# Antibody Fv variants against a Cupriavidus YCII-related domain-containing protein

The target was a YCII-related domain-containing protein from Cupriavidus.

Target sequence: MPTVIRAYFRTGIAAARLQHRPDHIRHIAAHLPEIVCAGALCDEAQAPRGLFLAVQGDSAQARALIESDPYHRAGLFERVETEPFLQFVPHANPRLLDEELERALQSAAAAAT

Starting Fv, numbered sequentially along each chain: VH: QVQLQESGPGLVKPSETLSLTCTVSGFSSSNYQYHWVRQAPGKGLEWLGVIVGLSITEYNTPFTSRLTISVDTSKNQFSLKLSSVTAADTAVYYCARWGRNNKIHWGQGTLVTVSS VL: EIVLTQSPDFQSVTPKEKVTITCRASQSVTIFLHWYQQKPDQSPKLLIKHASTLASGIPSRFSGSGSGTDFTLTINSLEAEDAATYYCQQMNEFPVTFGQGTKLEIK

The predicted pose of the binder on its target:
């Protein structure tokens, strides 16, 4: 089961973020085997306000990954949150949605009785 | 099922460029790491470098001036060029792909001998 | 760069014994340390990922432990087919590095 990471930047760190961004990208590249998906969280002006990652493994594995990130080592995050993530799409099992629909139809039929 | 196969000359002269190609069945340039690793006879594994996507490369420190790793998506290949070789570069060369969930696929390895 | 030092370099062991191999990193790799088995004339084979997670298809007699700088590969009840060279490898950061290897032989 993957784990979601939401890491939120402190205010006033835009220059420091840009300074560390090349090493951050190399860190992401180094950990591609552990990453389900990743991206920047942005404000309405599309300025980066944090990171979102879904990573393979439990909370301890997810924390190990984000704590080794150059942004984290530079103290750029004010808050890092993790939680378990049940992934449906995309998924390595090409029949996952079919299987989940079968379960849902069975549950709905049982609830109607 | 992904398969990797190294190809290239088994014999290279000193001071020349060692050139190897890894052909990957089901090649995908996105979200995979494509590595070169070598092993001198009777020695341990030595990581040479990686390409991620089309152009993000990292090379082991001793090789930064001599090594180029590149991708040709039209041929489902990634390649290694190591310039100015010496006898110390004689080794079995492996290509490998690291995928999601740390699924790792290795080529079978190819021996390259550097000799006059 | 992160140097990985394995111990022992070589060990001759009796079948069914417990075998312990250690790997020490020159700086913390957190849990991003992996273990490989390599038999003569074969490509390396992943045994353990993330210090302690058994790779798919690997027998349960193999286990790993540790975090930070000190890691251990354990083989409970060694079998003859386990004669091989074992490597630790870190990918906490580039450059990727391997330990020098530990060769196990069967007495």
């Amino acid at each position: 089961m993957p784990t979601v990471i939401r890491a939120y930047f402190r205010t006033g760190i835009a220059a420091a973020r840009l300074q560390h961004r090349p090493d951050h990208i190399r860190h992401i590249a180094a950990h591609l085997p552990e990453i389900v998906c990743a991206g920047a969280l942005c404000d309405e002006a599309q300025a980066p306000r944090g990171l979102f990652l879904a990573v393979q493994g439990d909370s301890a594995q997810a924390r190990a990954l984000i704590e080794s990130d150059p942004y984290h080592r530079a103290g750029l995050f004010e808050r890092v949150e993790t939680e378990p993530f049940l992934q449906f799409v995309p998924h390595a099992n090409p029949r996952l949605l079919d299987e989940e629909l079968e379960r849902a139809l069975q549950s709905a039929a049982a609830a109607a009785t | 099922q992904v398969q990797l196969q190294e190809s290239g000359p088994g014999l290279v002269k000193p001071s020349e460029t060692l050139s190897l190609t890894c052909t990957v069945s089901g090649f995908s340039s996105s979200n995979y790491q494509y590595h070169w690793v070598r092993q001198a006879p009777g020695k341990g594994l030595e990581w040479l470098g990686v390409i991620v996507g089309l152009s993000i490369t990292e090379y082991n420190t001793p090789f930064t001036s001599r090594l180029t790793i590149s991708v040709d998506t039209s041929k489902n290949q990634f390649s290694l060029k190591l310039s100015s070789v010496t006898a110390a570069d004689t080794a079995v060369y492996y290509c490998a792909r690291w995928g999601r969930n740390n699924k790792i696929h290795w080529g079978q390895g190819t021996l390259v001998t550097v000799s006059s | 760069e992160i140097v990985l030092t394995q111990s022992p370099d070589f060990q001759s062991v009796t079948p069914k014994e417990k075998v312990t191999i250690t790997c020490r990193a020159s700086q913390s790799v957190t849990i991003f340390l992996h273990w490989y088995q390599q038999k003569p004339d074969q490509s390396p084979k992943l045994l353990i990922k993330h210090a302690s997670t058994l790779a798919s298809g690997i027998p349960s007699r193999f286990s790993g432990s540790g975090s930070g700088t000190d890691f251990t590969l354990t083989i409970n009840s060694l079998e003859a087919e386990d004669a091989a060279t074992y490597y630790c490898q870190q990918m906490n950061e580039f450059p990727v590095t391997f330990g020098q290897g530990t060769k196990l032989e069967i007495k």

All structures and binding outcomes below were predicted by computation, and none was measured.

## Candidate 1

H:p.Gly99Tyr + L:p.Phe94Trp changed both the heavy (H:) and light (L:) chains; target residues carry no prefix. H:Gly99 had grazed Pro33, and L:Phe94 had rested against Ala29 and Ala30. The modelled interaction was essentially unchanged, so the starting Fv remained the reference, the best design so far.

The tyrosine still only grazed Pro33. The tryptophan contacted Arg26 and Ala30 and hydrogen-bonded to the Arg26 backbone, a gain perhaps offset by lost bonds from H:Asn102 to Glu34 and from L:His50 to Gln61.

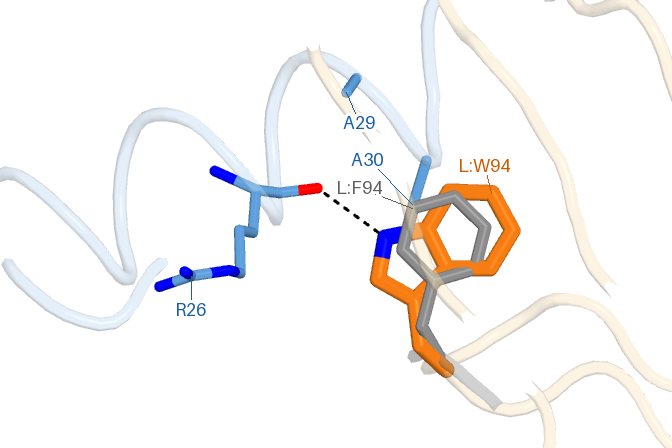
L:p.Phe94Trp, with the old side chain in gray, the new one in orange, and target Arg26, Ala29 and Ala30 in blue. Each close-up shows one of several predicted models, with close polar atoms joined by dashes; the text goes by what most predictions agree on, which may be fewer bonds.

## Candidate 2

Before L:p.Thr53Arg + L:p.Asn92Leu, the threonine had scarcely reached Gln61, while the asparagine's backbone had hydrogen-bonded to His31. The pair was expected to enhance affinity and was carried forward as the reference.

L:Arg53 lay against Gln61 and hydrogen-bonded to it. L:Leu92 kept the backbone bond, and H:Asn102 lost its bond to Glu34. This comparison could not separate the two mutations' contributions.

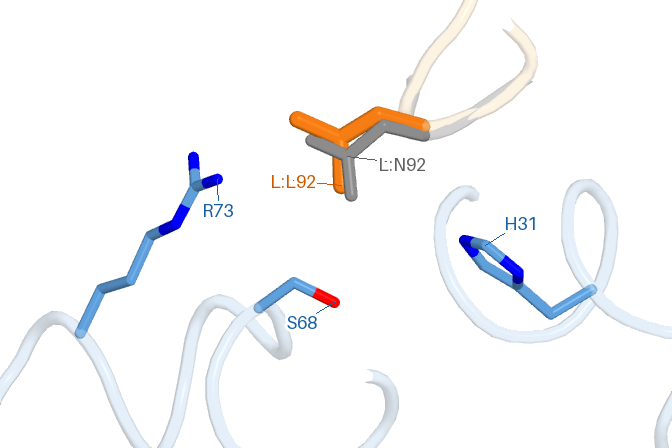
L:p.Asn92Leu beside target His31, Ser68 and Arg73.

## Candidate 3

H:p.Val52Gln replaced a CDR-H2 valine that sat against Ala29. The modelled interaction got weaker, and the valine was kept.

The glutamine hydrogen-bonded to the Ala29 backbone and contacted Leu32. CDR-H3 gained backbone bonds to Glu34, and H:Arg100 took over the Gln56 contact from H:Asn101, but the bonds from H:Asn101 to Pro33 and from L:His50 to Glu34 disappeared. Fitting a longer, polar side chain against this helix may have disturbed the surrounding interface.

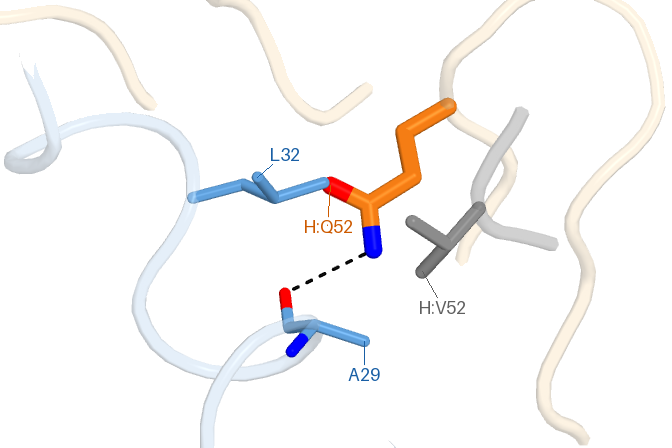
H:p.Val52Gln with target Ala29 and Leu32.

## Candidate 4

H:p.Val52Phe + L:p.Phe94Met altered two residues that met Ala29, with L:Phe94 also covering Ala30. Predicted affinity fell sharply, and the reference stood.

The complex could not be modelled reliably, leaving no new contacts to interpret. Crowding by the larger H:Phe52 or loss of the flat ring at L:94 could have been responsible.

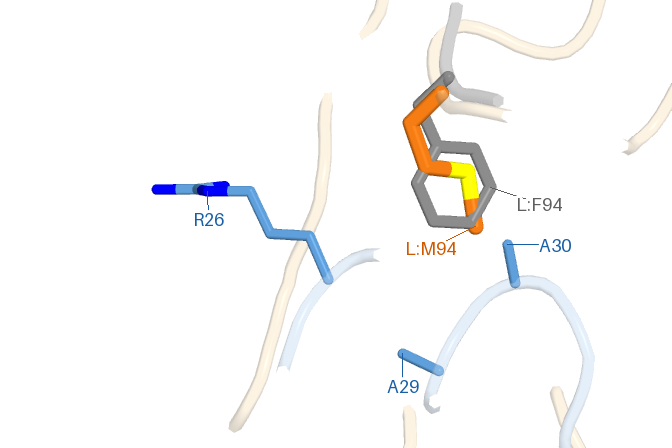
L:p.Phe94Met near target Arg26, Ala29 and Ala30.

## Candidate 5

This candidate carried H:p.Gln33Trp + H:p.Asn102Val. Both original residues had contacted Pro33, and H:Gln33 had also hydrogen-bonded to the backbone of Ala29 and Ala30. The mutations were expected to reduce affinity greatly and were dropped.

No dependable binding arrangement emerged. Tryptophan cannot reproduce a glutamine amide's hydrogen bonding, a plausible cause, although the valine may have contributed.

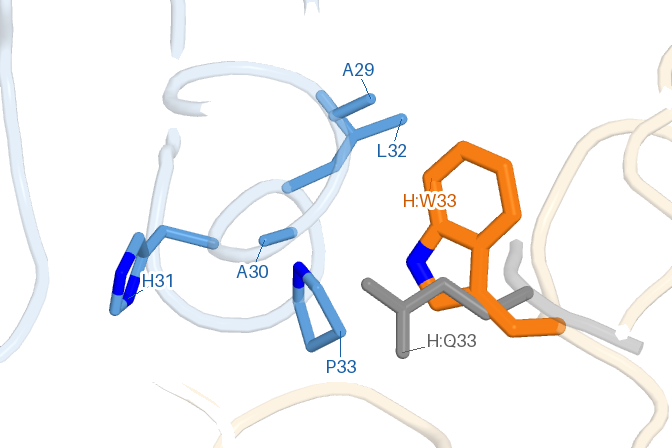
H:p.Gln33Trp alongside target Ala29 through Pro33.

## Candidate 6

L:p.Ile31Pro + L:p.Phe32Arg changed neighbours in CDR-L1. The isoleucine had touched Gln61 and Ala64, and the phenylalanine His31, Glu34, Ala64 and Leu65. Predicted affinity stayed about level, so the reference was retained.

The proline kept the Gln61 contact. The arginine formed a salt bridge with Glu34 and hydrogen bonds to His31 and the Ala30 backbone, and H:Asn102 regained its bond to Glu34. These polar contacts may have compensated for reduced nonpolar packing and for lost bonds from L:His50 to Gln61 and from L:Leu92 to His31.

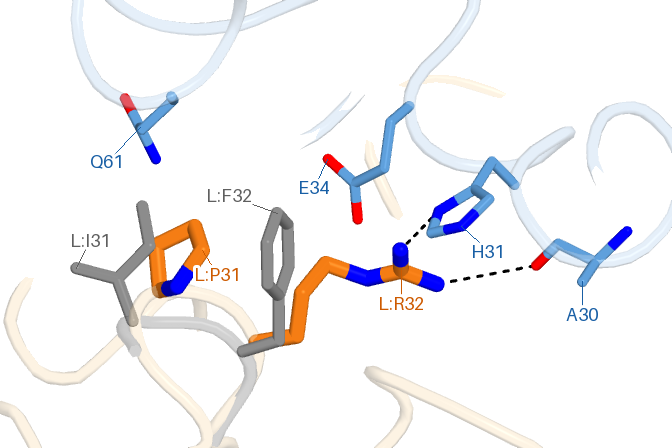
L:p.Ile31Pro + L:p.Phe32Arg, with the old binder laid onto the new pose, near target Ala30, His31, Glu34 and Gln61.

## Candidate 7

H:p.Gln33Asn + L:p.Phe94Leu shrank two side chains facing Ala29 and Ala30, where the glutamine had bonded to the backbone and the phenylalanine had supplied packing. The modelled interaction got much weaker, and neither mutation was kept.

The Fv's placement was too uncertain to assign contacts. A shorter amide might have fallen short of the backbone, or leucine might have covered the alanines poorly.

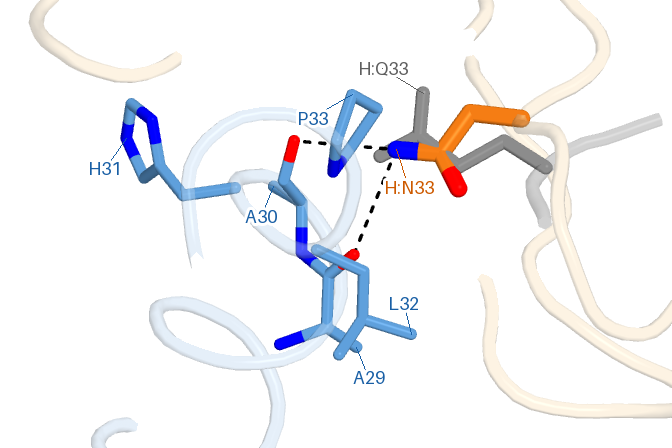
H:p.Gln33Asn with the target stretch from Ala29 to Pro33.

## Candidate 8

L:p.Arg53Thr + L:p.Met91Ile removed the arginine bonded to Gln61 and a methionine that skimmed Ala30 and His31. Little change in affinity was predicted, and the reference stayed.

The restored threonine hardly met Gln61, the isoleucine only brushed Ala30, His31 and Glu34, and H:Trp98 lost its packing against Pro33. The result suggested that the arginine's contacts were dispensable, unless the isoleucine masked their loss.

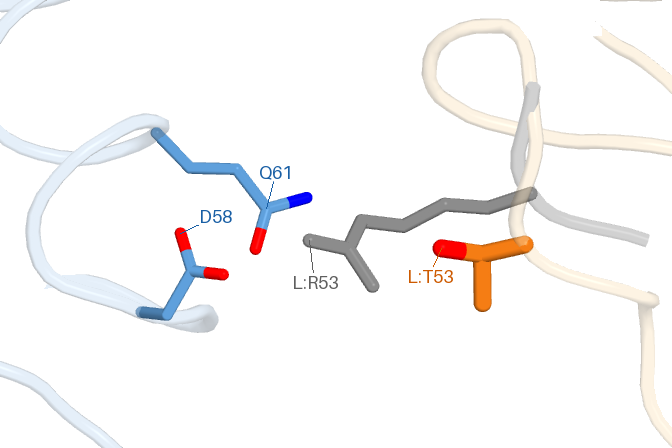
L:p.Arg53Thr near target Asp58 and Gln61.

## Candidate 9

L:p.Arg53Ser changed only the arginine that lay against Gln61 and bonded to it. The modelled interaction was about as strong as before, and the reference kept its arginine.

Serine made no lasting target contact, so this position apparently contributed little. That pointed to L:Leu92 as the likelier source of the gain in candidate 2, though its contacts did not show why.

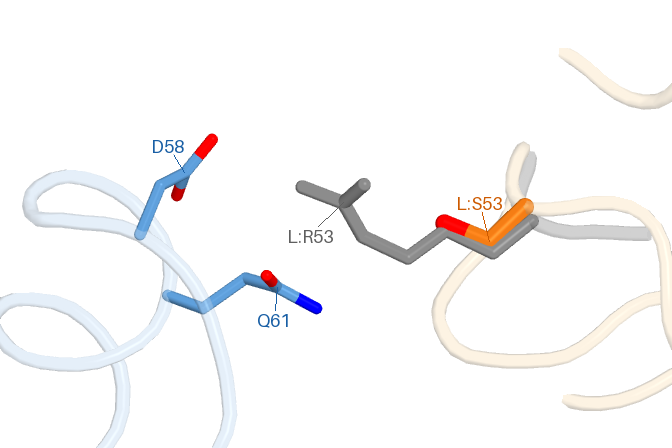
L:p.Arg53Ser with target Asp58 and Gln61.

## Candidate 10

L:p.Thr30Ser removed a methyl group from a CDR-L1 residue in marginal contact with Ala64. The modelled interaction got stronger, making this candidate the reference.

The serine only brushed Ala64 and Ser68, so the contacts did not explain the improvement.

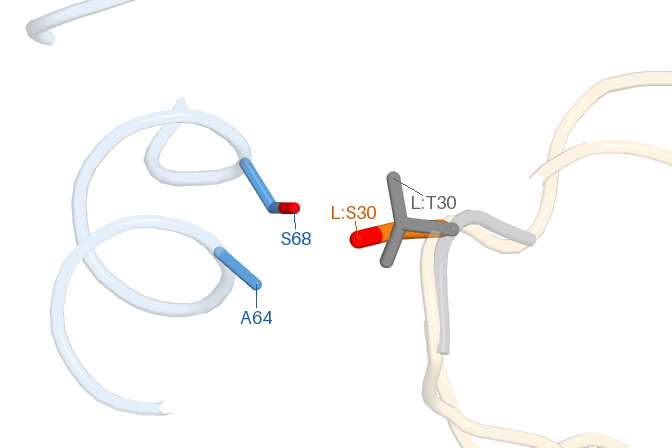
L:p.Thr30Ser beside target Ala64 and Ser68.

## Candidate 11

L:p.Glu93Arg reversed the charge of a CDR-L3 residue that had just reached Arg73. No appreciable effect on affinity was expected, and the mutation was set aside.

The arginine made only a glancing contact with Ala30. Neither charge seemed to engage the target closely enough to matter.

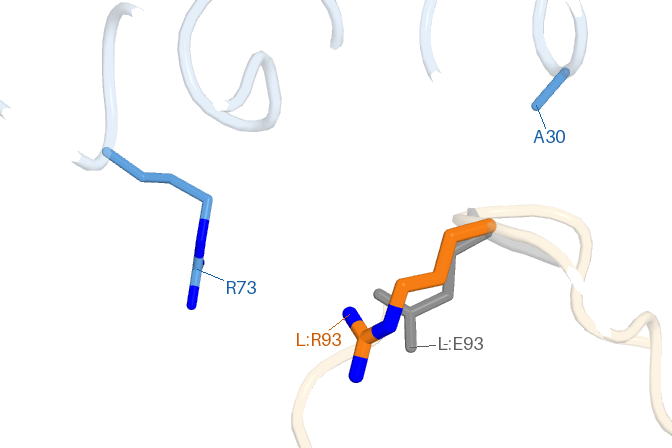
L:p.Glu93Arg with target Ala30 and Arg73.

## Candidate 12

L:p.Phe32Val replaced the ring that, in the current reference, lay against His31, Ala64 and Leu65. A large loss of affinity was predicted, so phenylalanine stayed.

Valine scarcely reached Glu34 and Ala64. Packing of L:Ile31 against Ala64 and of L:Phe94 against Ala29 was also lost, while the H:Thr57 backbone gained a bond to Arg26. The small side chain probably left a gap that let the Fv shift.

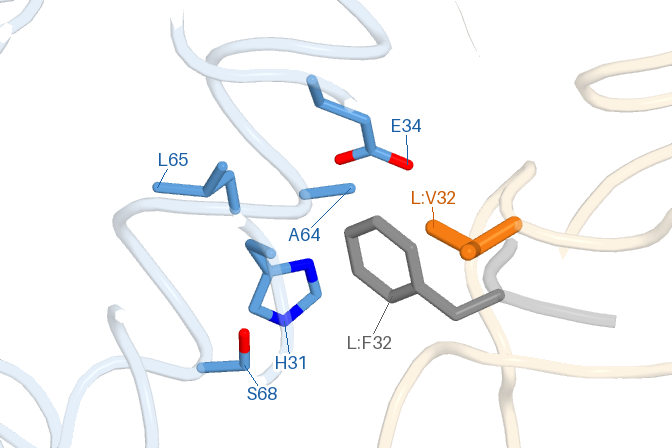
L:p.Phe32Val among target His31, Glu34, Ala64, Leu65 and Ser68.

## Candidate 13

L:p.Phe32Leu put a larger aliphatic residue than valine in place of the same ring on His31, Ala64 and Leu65. The modelled interaction again got far weaker, leaving the reference unchanged.

Leucine merely grazed Glu34. The same neighbouring packing was lost, along with the bond from L:Arg53 to Gln61, while the heavy chain gained contacts with Arg26, Ala29 and Glu34. Hydrophobicity alone appeared insufficient; the site seemed to need the reach of phenylalanine or arginine.

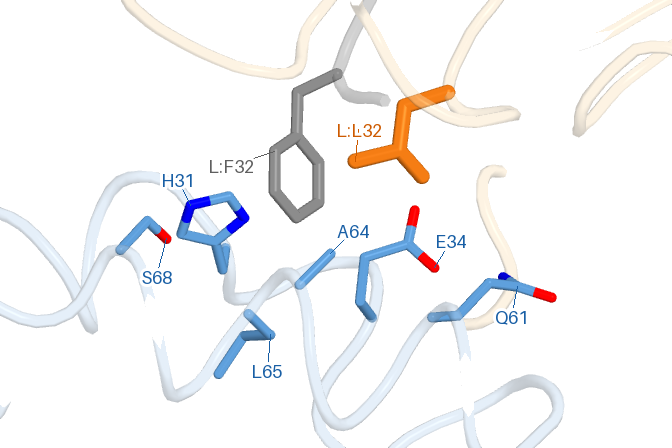
L:p.Phe32Leu among target His31, Glu34, Gln61, Ala64, Leu65 and Ser68.

## Candidate 14

H:p.Asn102Tyr enlarged a CDR-H3 residue that by then touched Pro33 and Glu34 only lightly. It was expected to enhance affinity and joined the reference.

The tyrosine settled against both residues, although L:His50 lost its bond to Gln61. Aromatic rings pack well against proline, and the added surface contact probably outweighed that loss.

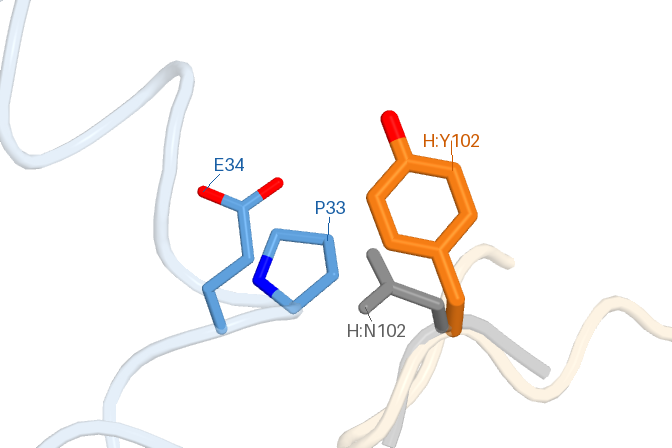
H:p.Asn102Tyr beside target Pro33 and Glu34.

## Candidate 15

L:p.Phe32Ala removed the ring contacting His31, Glu34, Ala64 and Leu65. Predicted affinity dropped steeply, and the candidate was discarded.

Alanine held no persistent target contact. As with valine and leucine, L:Ile31 came away from Ala64 and L:Phe94 from Ala29, while H:Thr57 bonded to Arg26. The repeated pattern suggested that the ring also helped seat the light chain.

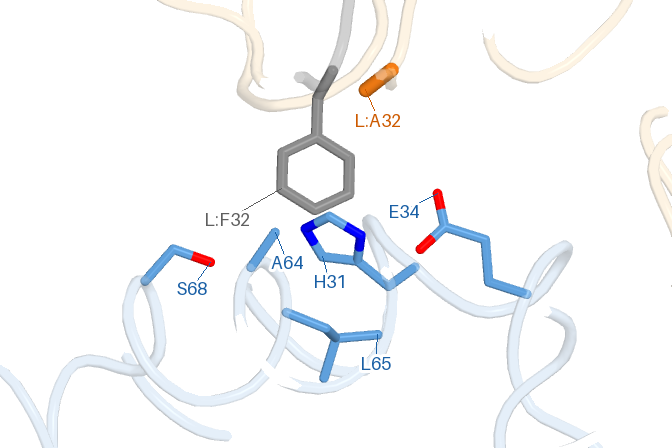
L:p.Phe32Ala with target His31, Glu34, Ala64, Leu65 and Ser68.

## Candidate 16

H:p.Arg100Met took the charge from a CDR-H3 residue that skimmed Pro33. The modelled interaction held roughly steady, and the reference was kept.

Methionine rested against Ile35, but this nonpolar contact apparently offered no net advantage.

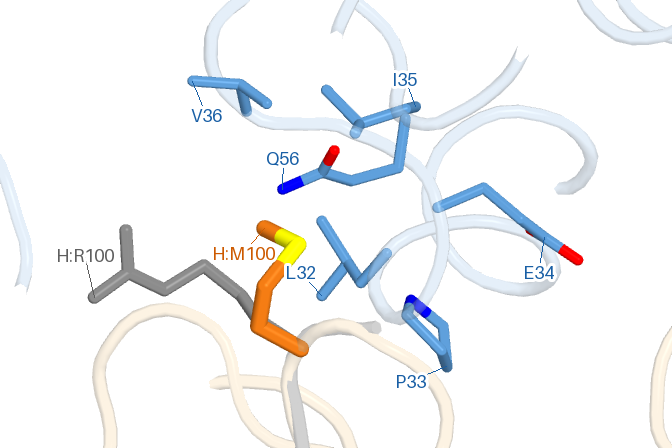
H:p.Arg100Met near target Leu32 through Val36 and Gln56.

## Candidate 17

H:p.Asn31Leu replaced a CDR-H1 asparagine in faint contact with Leu32. Expected affinity was much the same, so the mutation was not carried forward.

The leucine packed against Leu32, a chemically suitable pairing that may have been too peripheral to count.

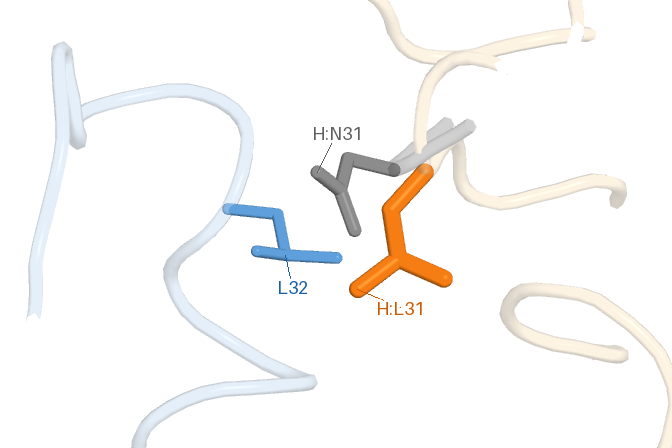
H:p.Asn31Leu beside target Leu32.

## Final design

Candidate 14 was the best overall, carrying H:p.Asn102Tyr + L:p.Thr30Ser + L:p.Thr53Arg + L:p.Asn92Leu. Its interface was predicted with confidence, and its modelled interaction was far stronger than that of the starting Fv.

Final sequence: VH: QVQLQESGPGLVKPSETLSLTCTVSGFSSSNYQYHWVRQAPGKGLEWLGVIVGLSITEYNTPFTSRLTISVDTSKNQFSLKLSSVTAADTAVYYCARWGRNYKIHWGQGTLVTVSS VL: EIVLTQSPDFQSVTPKEKVTITCRASQSVSIFLHWYQQKPDQSPKLLIKHASRLASGIPSRFSGSGSGTDFTLTINSLEAEDAATYYCQQMLEFPVTFGQGTKLEIK

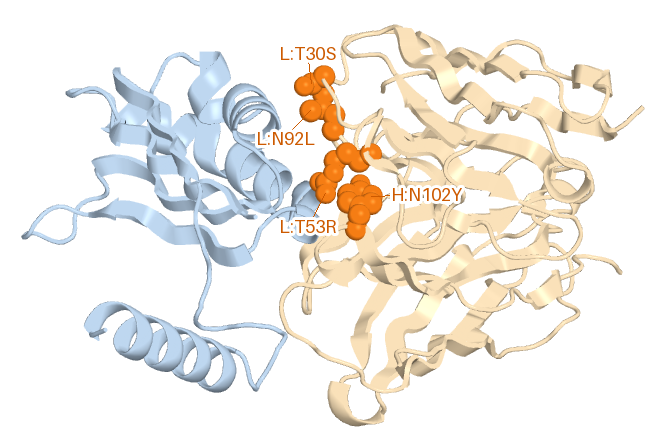
The whole final complex, with the target in pale blue, the binder in pale orange and the side chains that differ from the start as orange spheres.

## What the predictions favored

The predictions favored a binder gripping the helical residues from Arg26 to Glu34, together with Gln61, Ala64 and Leu65. Aromatic side chains supplied much of the packing: L:Phe32 spanned both regions, L:Phe94 covered Ala29 and Ala30, and H:Trp98 and H:Tyr102 met Pro33. Around them, H:Gln33 and H:Asn101 bonded to the target backbone, H:Glu58 paired with Arg26, and L:His50 bonded to Glu34. Compact valine suited H:52. Serine at L:30 and probably leucine at L:92 helped for reasons the contacts did not reveal.

The clearest thing to avoid was a smaller aliphatic residue at L:32; arginine was tolerated there, though tested only alongside L:Pro31. Glutamine at H:52 was also disfavored. Replacing H:Gln33 or removing the ring at L:94 accompanied large predicted losses, but always in double mutants, so individual blame remained uncertain. Extra contacts at H:31, H:100 and L:53 brought little predicted benefit compared with aromatic coverage of Pro33 and Glu34.